Biochemist: Which surface does this minibinder cover on its target, ribosomal protein uL23 from Nitratidesulfovibrio vulgaris?

Target: MDYTQILVKPLVSEKATFVKEQAQQVVFFVNPRANKIEIKKAVEAAFKVKVTDVNVITKKPSDKVRQGRVVGRISGCKKAYVTLAPGEKIEFFEGV

Starting binder: SDEEEDAQLDLLERLIERFYRVTLRELESGEGEEDEATIAANVAYLREQLERVRAAKEARRNQ

The predicted pose of the binder on its target:
Amino acid sequence: MDYTQILVKPLVSEKATFVKEQAQQVVFFVNPRANKIEIKKAVEAAFKVKVTDVNVITKKPSDKVRQGRVVGRISGCKKAYVTLAPGEKIEFFEGV
Amino acid sequence: SDEEEDAQLDLLERLIERFYRVTLRELESGEGEEDEATIAANVAYLREQLERVRAAKEARRNQ
Repeated sequence: MDYTQILVKPLVSEKATFVKEQAQQVVFFVNPRANKIEIKKAVEAAFKVKVTDVNVITKKPSDKVRQGRVVGRISGCKKAYVTLAPGEKIEFFEGV
Repeated sequence: SDEEEDAQLDLLERLIERFYRVTLRELESGEGEEDEATIAANVAYLREQLERVRAAKEARRNQ
């Protein structure tokens, strides 16, 4: 599975930013079939950084409910909390 | 080398394009796990990053 199939999207929010500042972590949503080793390699190759740890959390698919009724479904996902080596940083494009 | 840098920029552009497309679809469909404001902010950020990568590729082609 190539890197563009492993990494689905970054989580860019105030919560994700807070985690980065405290633990030097970046959060990605990843392909549910991807394991920790594949995720580590994908991040290291795509962004040319060193990764020291990967932790994953899987969420099951669920129903979307509004005002007490089901209006759709929320797809399940897998989140990867990727810890970068000290001094490493992911900014999709950092000015040179 | 110049070839390695070009290949890296190509890979990064493809990745950010995919991120943008997936995130935009989630905003339009309402399927994403995050709230709509967060998803919309991510769309704006990813579009900006995509523009930056494309500008960097253009700059390298013109040097």

Structural biologist: Its first helix crosses a hydrophobic patch around target Leu7, Pro10, Phe28 and Phe47, with Lys9 alongside. Its second helix meets target Val12 and Phe92, and the connecting loop reaches target Lys59 and Lys64. All structures and outcomes here are model predictions, and experiments might disagree.

Biochemist: Take the binder mutations L9E/E34Y. Leu9 has no steady contact, while Glu34 forms a salt bridge with target Lys9 and touches target Leu11. Would you expect them to help engagement?

Structural biologist: No, they are predicted to hinder it. The design cannot be placed confidently, so its contacts are unknown. Losing the salt bridge may matter, but the two mutations can't be separated. The start remains the baseline, our best so far.

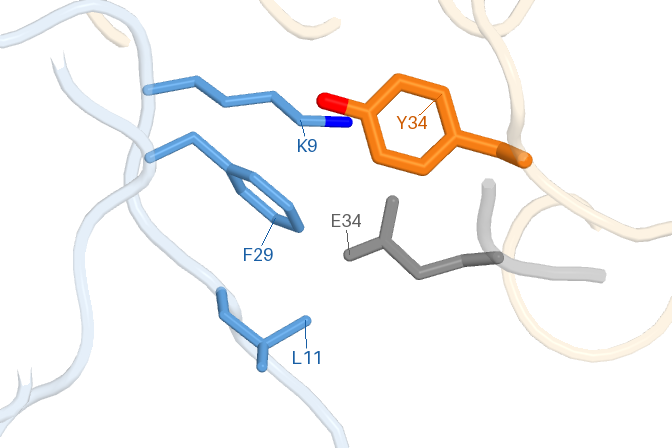
E34Y laid onto the earlier pose near target Lys9, Leu11 and Phe29, with the old side chain gray, the new orange and target residues blue. Here and below, any dashes link polar atoms that lie close in one sampled model; the text follows the consensus of the predictions, so the two can differ.

Biochemist: Binder Phe19 rests against target residues Leu7 through Pro10, and Phe28. Is F19W predicted to bind more strongly?

Structural biologist: Yes, it appears to bind far more strongly. Trp19 hydrogen-bonds to the backbone of target Leu7 and Val8 and also reaches target Phe47 and Phe92. The indole probably fills more of the patch while supplying an NH donor that phenylalanine lacks. This becomes the baseline.

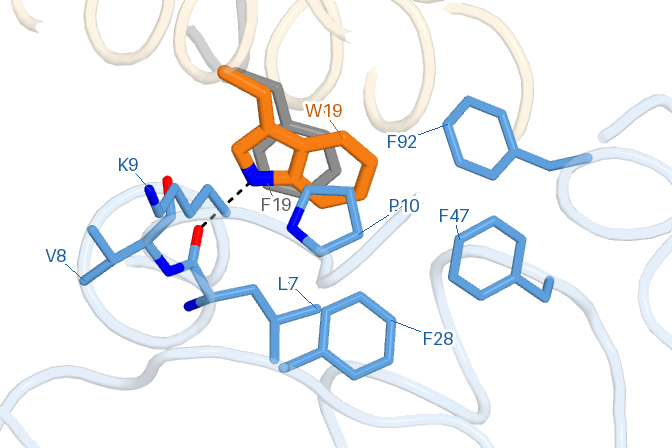
F19W among target Leu7, Val8, Pro10, Phe28, Phe47 and Phe92.

Biochemist: Binder Leu11 contacts target Tyr3, Ala45 and Ala46, and Glu31 grazes target Ile74. Would L11M/E31D count as affinity-maturing?

Structural biologist: No, predicted affinity erodes sharply. Met11 loses target Ala45, Asp31 only brushes target Ser75, and binder Leu15 and Trp19 both lose target Leu7. Branched leucine may seat the helix better, though neither mutation is isolated.

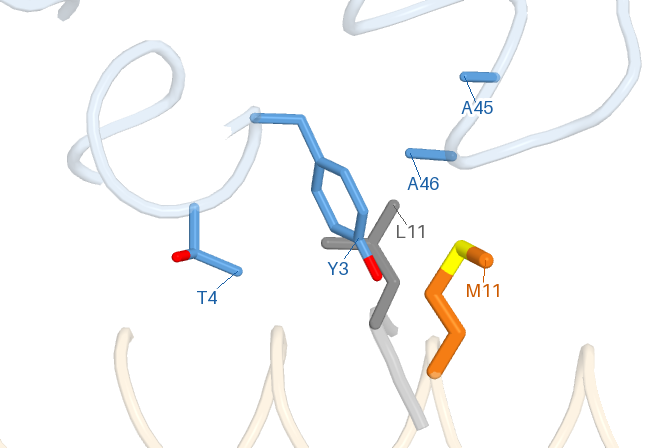
L11M beside target Tyr3, Ala45 and Ala46.

Biochemist: What would you expect from E4K/E31K/Y45H? The glutamates skim target Lys48 and Ile74, respectively. Tyr45 touches target Phe92, Gly95 and Val96 and hydrogen-bonds to the Phe92 backbone.

Structural biologist: Probably nothing: predicted binding is about the same, so the baseline stands. Neither lysine makes steady contact, and His45 preserves those tyrosine interactions, suggesting that another polar ring can serve here.

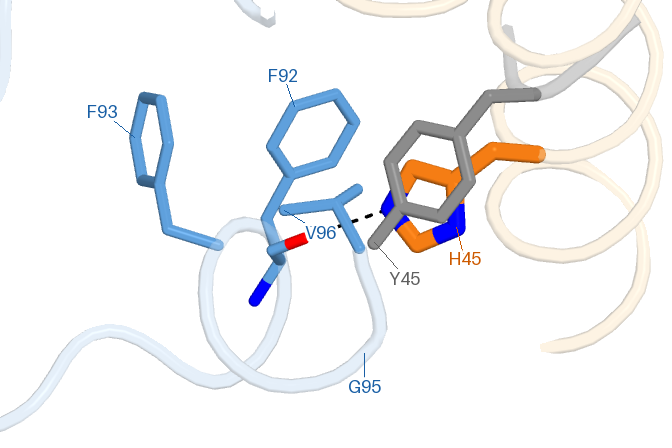
Y45H near target Phe92, Gly95 and Val96.

Biochemist: Binder Gln8 touches target Ala46 and Lys48, hydrogen-bonding to the Ala46 backbone. Thr23 grazes target Lys9, and Leu46 leans on target Phe92. Any binding benefit from Q8R/T23N/L46N?

Structural biologist: Yes, a predicted benefit. Arg8 keeps the glutamine's contacts despite the like charge of target Lys48, Asn23 hydrogen-bonds to target Lys9, and Asn46 largely lets go of target Phe92. The binder's loop also gains backbone hydrogen bonds with target Lys64 and Ser75. Added polar bonds may explain the gain, but credit is shared, and all three join the baseline.

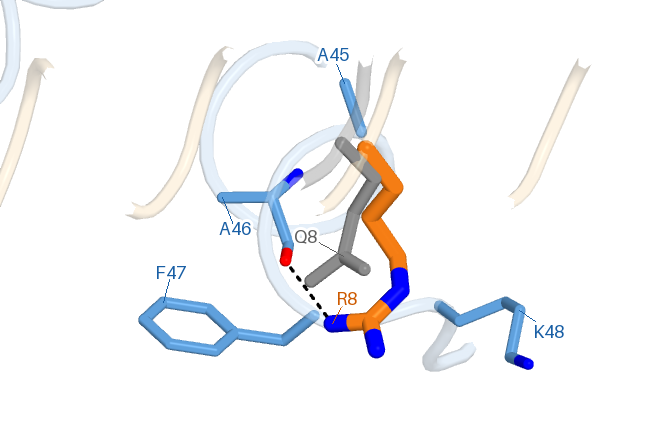
Q8R beside target Ala46, Phe47 and Lys48.

Biochemist: Binder Leu15 contacts target Thr4 and Leu7, while Ala41 has no steady partner. Claim: L15M/A41M and the baseline bind about equally. True or false?

Structural biologist: False; the variant is predicted to bind better. Met15 adds target Tyr3 and Ala46, Met41 reaches target Val12, and binder Tyr45 gains a hydrogen bond to the target's Gly95 backbone. Long, flexible side chains plausibly fill spare room at either site or both. The baseline takes both.

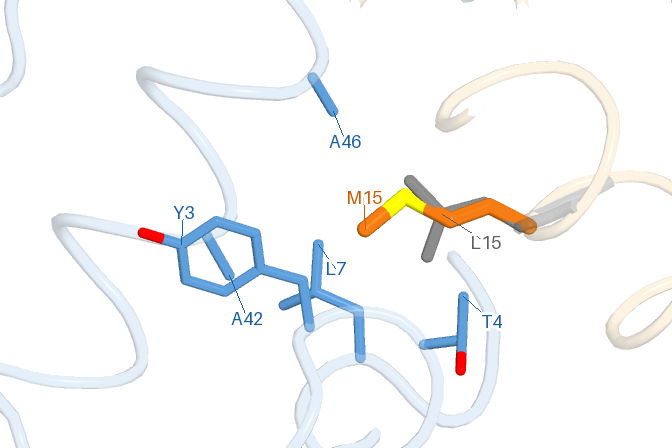
L15M among target Tyr3, Thr4, Leu7 and Ala46.

Biochemist: Binder Gln49 lies against target Phe92, and Lys57 makes no steady contact. Should Q49N/K57M help engagement?

Structural biologist: No, it is predicted to hinder it greatly. Met57 stays off the target. Asn49 gains a hydrogen bond to the target's Phe92 backbone, but binder Tyr45 loses its own, and binder Asn23 loses target Lys9. The shorter amide may disturb its neighbours, though K57M could contribute.

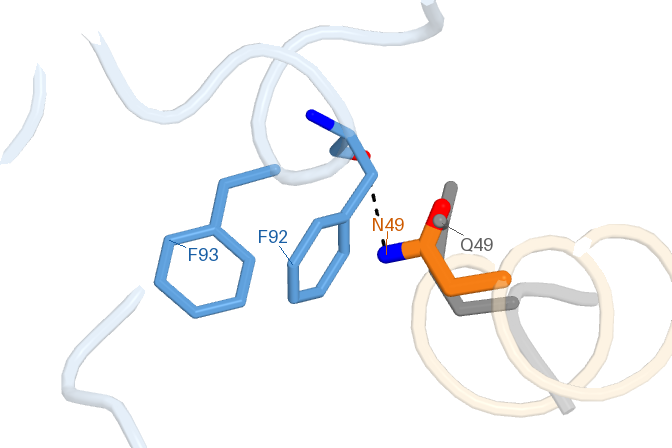
Q49N beside target Phe92 and Phe93.

Biochemist: Binder Asn42 hydrogen-bonds to the target's Val12 backbone, Tyr45 to the backbone of target Phe92 and Gly95, and Gln49 touches target Phe92. Is N42Q/Y45F/Q49N predicted to bind more strongly?

Structural biologist: No, it appears weaker. Gln42 keeps its predecessor's bond and adds one to target Lys9, and Asn49 still touches target Phe92. Phe45, lacking a hydroxyl, loses both backbone bonds, which may be part of the cost.

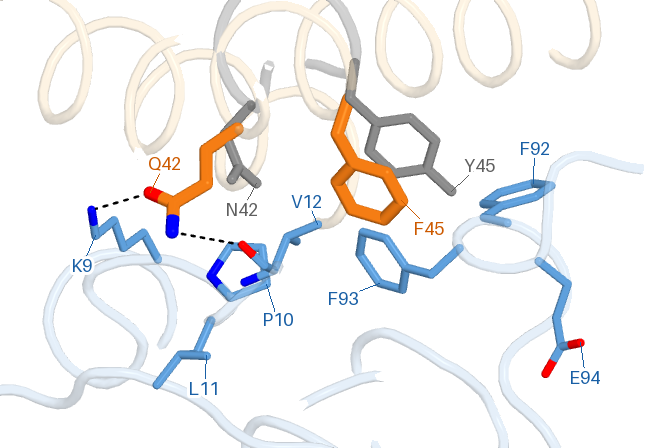
Y45F and N42Q near target Lys9, Val12, Phe92 and Phe93.

Biochemist: Would N42Q alone, changing that partner of the target's Val12 backbone, mature affinity?

Structural biologist: No, predicted affinity falls steeply. Gln42 hydrogen-bonds to target Lys9 and touches target Val12, but the backbone bond is gone. Binder Met41 loses target Val12, and binder Tyr45 loses target Gly95. One extra methylene seems to unsettle this stretch of helix.

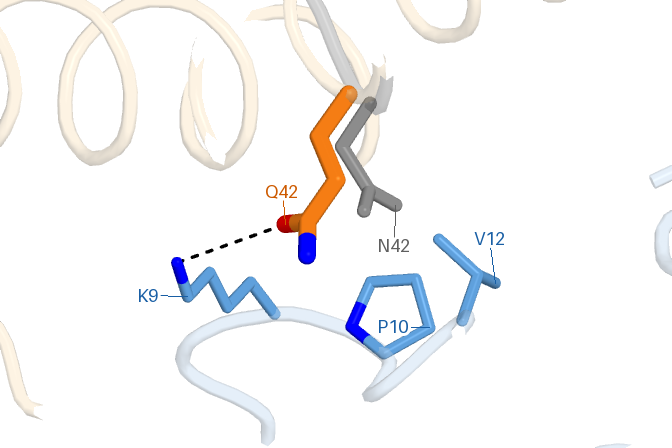
N42Q near target Lys9, Pro10 and Val12.

Biochemist: Binder Met15 nestles among target Tyr3, Thr4, Leu7 and Ala46. What should M15F do to binding?

Structural biologist: Probably weaken it greatly, by the prediction. Phe15 touches the same residues, but binder Arg8 loses packing against target Ala46, binder Leu11 loses target Tyr3, and binder Met41 loses target Val12. A rigid ring may displace neighbours where an aliphatic chain fits.

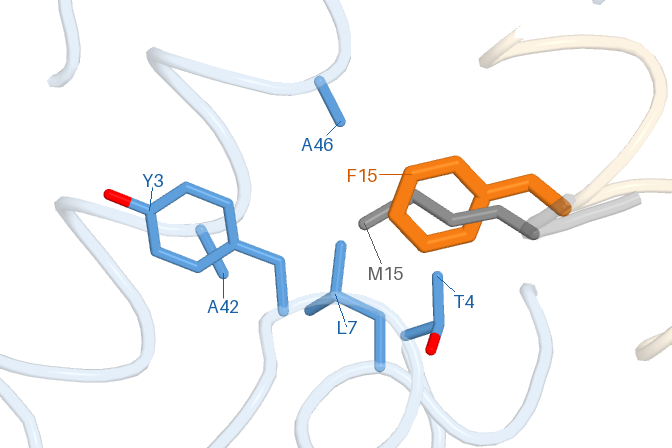
M15F among target Tyr3, Thr4, Leu7 and Ala46.

Biochemist: Binder Glu31 only skims target Arg73, Ile74 and Ser75. Any benefit from E31K alone?

Structural biologist: No predicted benefit, no harm, so it isn't kept. Lys31 forms a backbone-to-backbone hydrogen bond with target Ser75. That needs no particular side chain, which may be why charge reversal matters little.

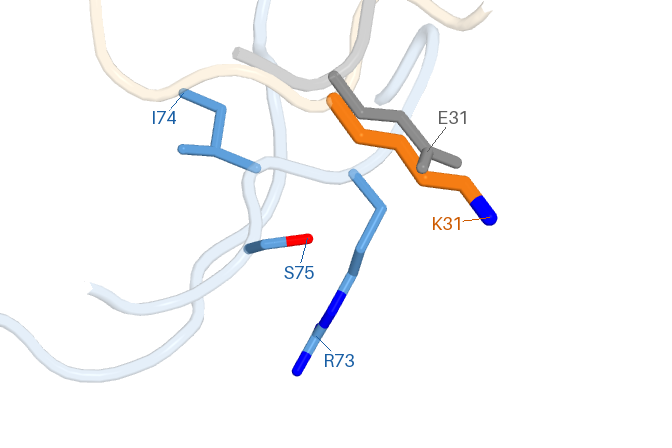
E31K beside target Arg73, Ile74 and Ser75.

Biochemist: Binder Glu36 has no steady contact, Tyr45 bonds to the target backbone at Phe92 and Gly95, and Gln49 meets target Phe92. Claim: E36P/Y45F/Q49N binds about like the baseline. True or false?

Structural biologist: False; it is predicted to bind far worse. Phe45 makes broad hydrophobic contact but no hydrogen bonds, although Asn49 bonds to the target's Phe92 backbone. Pro36 makes no steady contact but might alter the second helix. The blame can't be divided.

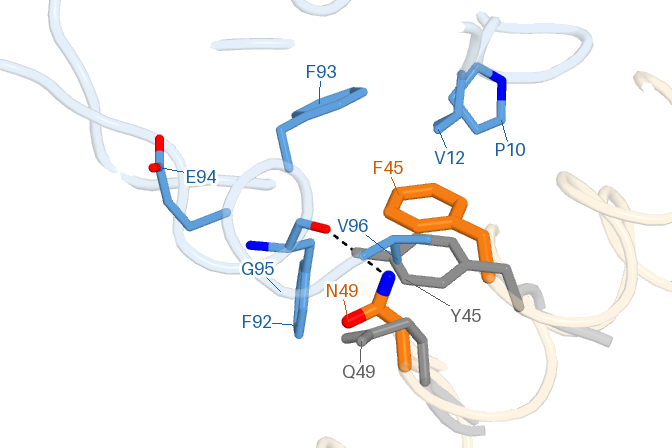
Y45F and Q49N near target Pro10, Val12, Phe92, Phe93 and Val96.

Biochemist: Binder Glu26 forms a salt bridge with target Lys9. Would you expect E26R to help engagement?

Structural biologist: No, predicted engagement seems unaffected, and Glu26 stays. Arg26 puts a positive charge near target Lys9, while binder Glu33 gains a salt bridge with target Lys79. That may compensate, or the original bridge may contribute little.

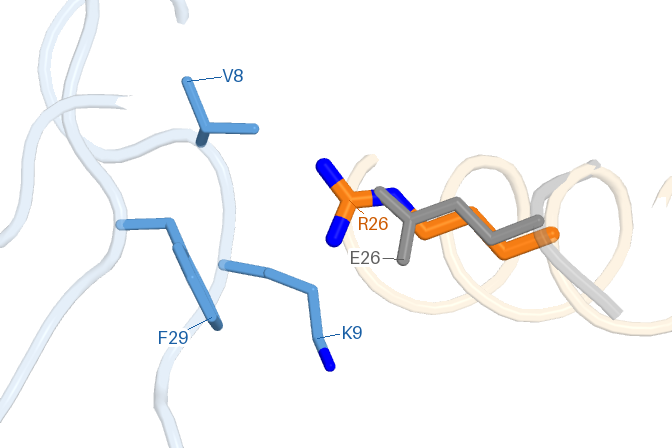
E26R near target Val8, Lys9 and Phe29.

Biochemist: Binder Ile16 touches target Phe92, and Asn42 bonds to the target's Val12 backbone. Is I16F/N42Q predicted to bind more strongly?

Structural biologist: No, it appears far weaker. Phe16 has no steady contact, Gln42 touches target Val12 without the bond, and binder Trp19 loses target Phe92. N42Q alone already costs heavily, so the share of I16F is unclear.

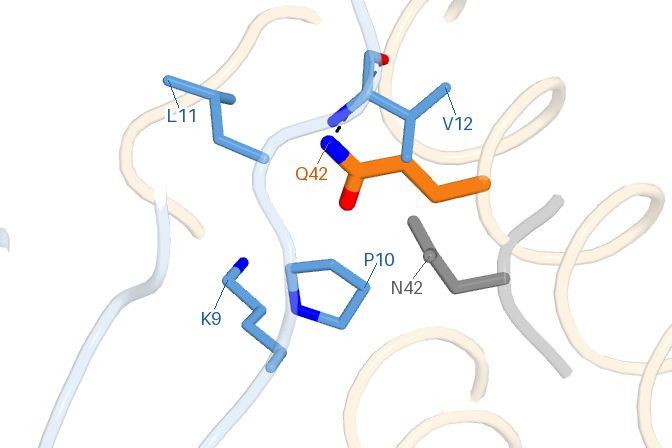
N42Q beside target Lys9, Pro10, Leu11 and Val12.

Biochemist: Would I16F/N42Q/Y45F mature affinity? It also replaces the tyrosine bonded to target Phe92 and Gly95.

Structural biologist: No, predicted affinity is far below the baseline. Gln42 hydrogen-bonds to target Lys9 and the Val12 backbone, but Phe16 finds no steady partner and Phe45 keeps only target Val12. Both have left target Phe92, which may outweigh the glutamine's bonds.

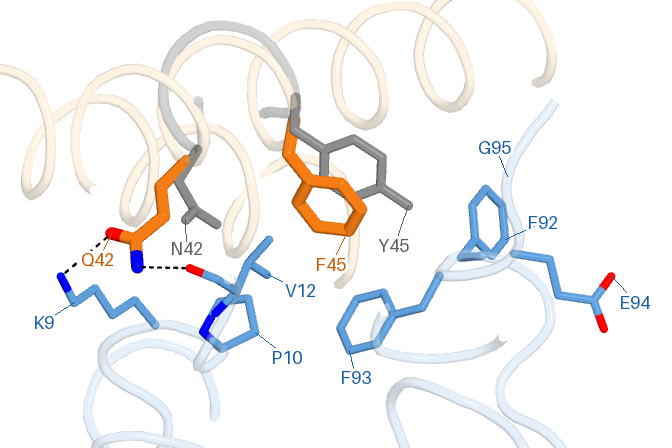
Y45F and N42Q near target Lys9, Val12, Phe92 and Gly95.

Biochemist: What would you expect from E26Q/Y45F/Q49N? Glu26 pairs with target Lys9, while Tyr45 and Gln49 both meet target Phe92.

Structural biologist: Probably weaker binding, the prediction says. Gln26 hydrogen-bonds to target Lys9, and Phe45 and Asn49 touch target Phe92, but the tyrosine's backbone bonds vanish. Since position 26 tolerates even arginine, the other two mutations are likelier causes.

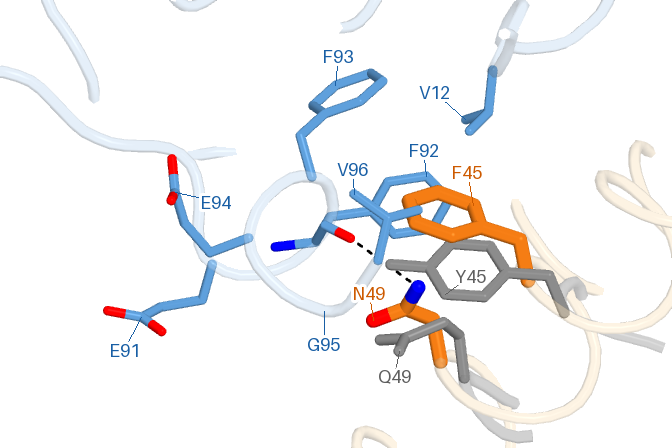
Y45F and Q49N near target Val12, Phe92, Phe93 and Val96.

Biochemist: Binder Glu31 brushes target Arg73 through Ser75, and Gln49 rests on target Phe92. Any benefit from E31M/Q49N?

Structural biologist: None; it's a large predicted liability. Met31 only grazes target Lys64 and Arg73. Asn49 bonds to the target's Phe92 backbone, while binder Ile16 loses that residue and binder Asn23 loses target Lys9. Q49N is suspect, recurring in weaker designs, but is never isolated.

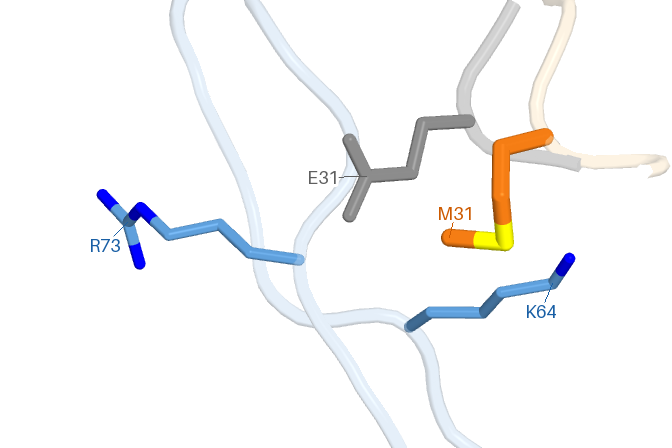
E31M near target Lys64 and Arg73.

Biochemist: Binder Asn42 and Tyr45 bond to the target backbone, at Val12 and at Phe92 and Gly95. Claim: N42Q/Y45F binds about like the baseline. True or false?

Structural biologist: False; it is predicted to bind worse. Gln42 merely touches target Val12, Phe45 has no steady contact, and binder Met41 loses target Val12. Lost backbone bonds plausibly hurt, but the contacts don't explain why the drop is milder than with N42Q alone.

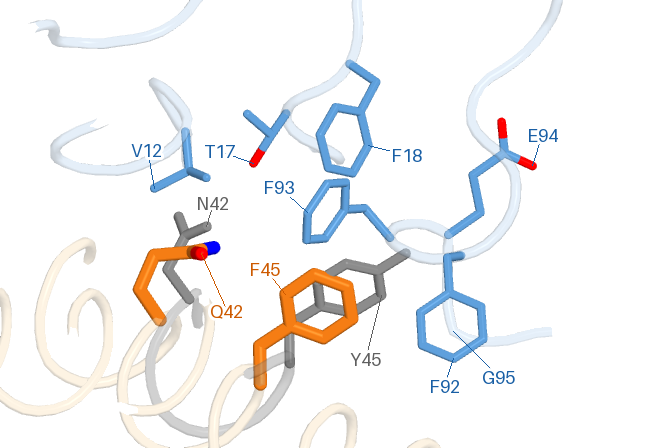
Y45F and N42Q near target Val12, Phe92 and Gly95.

Biochemist: Which design is best overall?

Structural biologist: The one carrying Q8R/L15M/F19W/T23N/A41M/L46N. It has a confidently modelled interface and is predicted to bind far better than the start.

Final binder: SDEEEDARLDLLERMIERWYRVNLRELESGEGEEDEATIAMNVAYNREQLERVRAAKEARRNQ

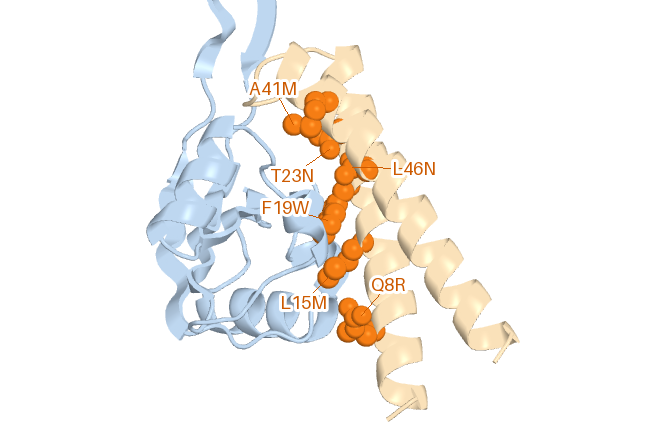
The final complex, with the target pale blue, the binder pale orange and side chains that differ from the start as orange spheres.

Biochemist: So what does this target want from a binder?

Structural biologist: The predictions favor tryptophan at binder position 19, covering target Pro10, Phe28 and Phe92 while bonding to the target's Leu7 backbone. Around it they favor aliphatic side chains: binder Leu11, Ile16 and Met15, the last gained together with Met41 against target Val12.

They also favor polar groups that reach the target backbone: binder Asn42 at target Val12, and binder Tyr45 at target Phe92 and Gly95, with histidine tolerated in an earlier baseline. Binder Arg8, Asn23 and Asn46 help as a set, while charge at binder positions 26 and 31 seems to matter little.

The clearest things to avoid are phenylalanine at 15 and glutamine at 42. Phenylalanine at 16 or 45 and asparagine at 49 are also disfavored, though only ever in combinations. An extra hydrogen bond is no sure gain when neighbouring contacts are lost.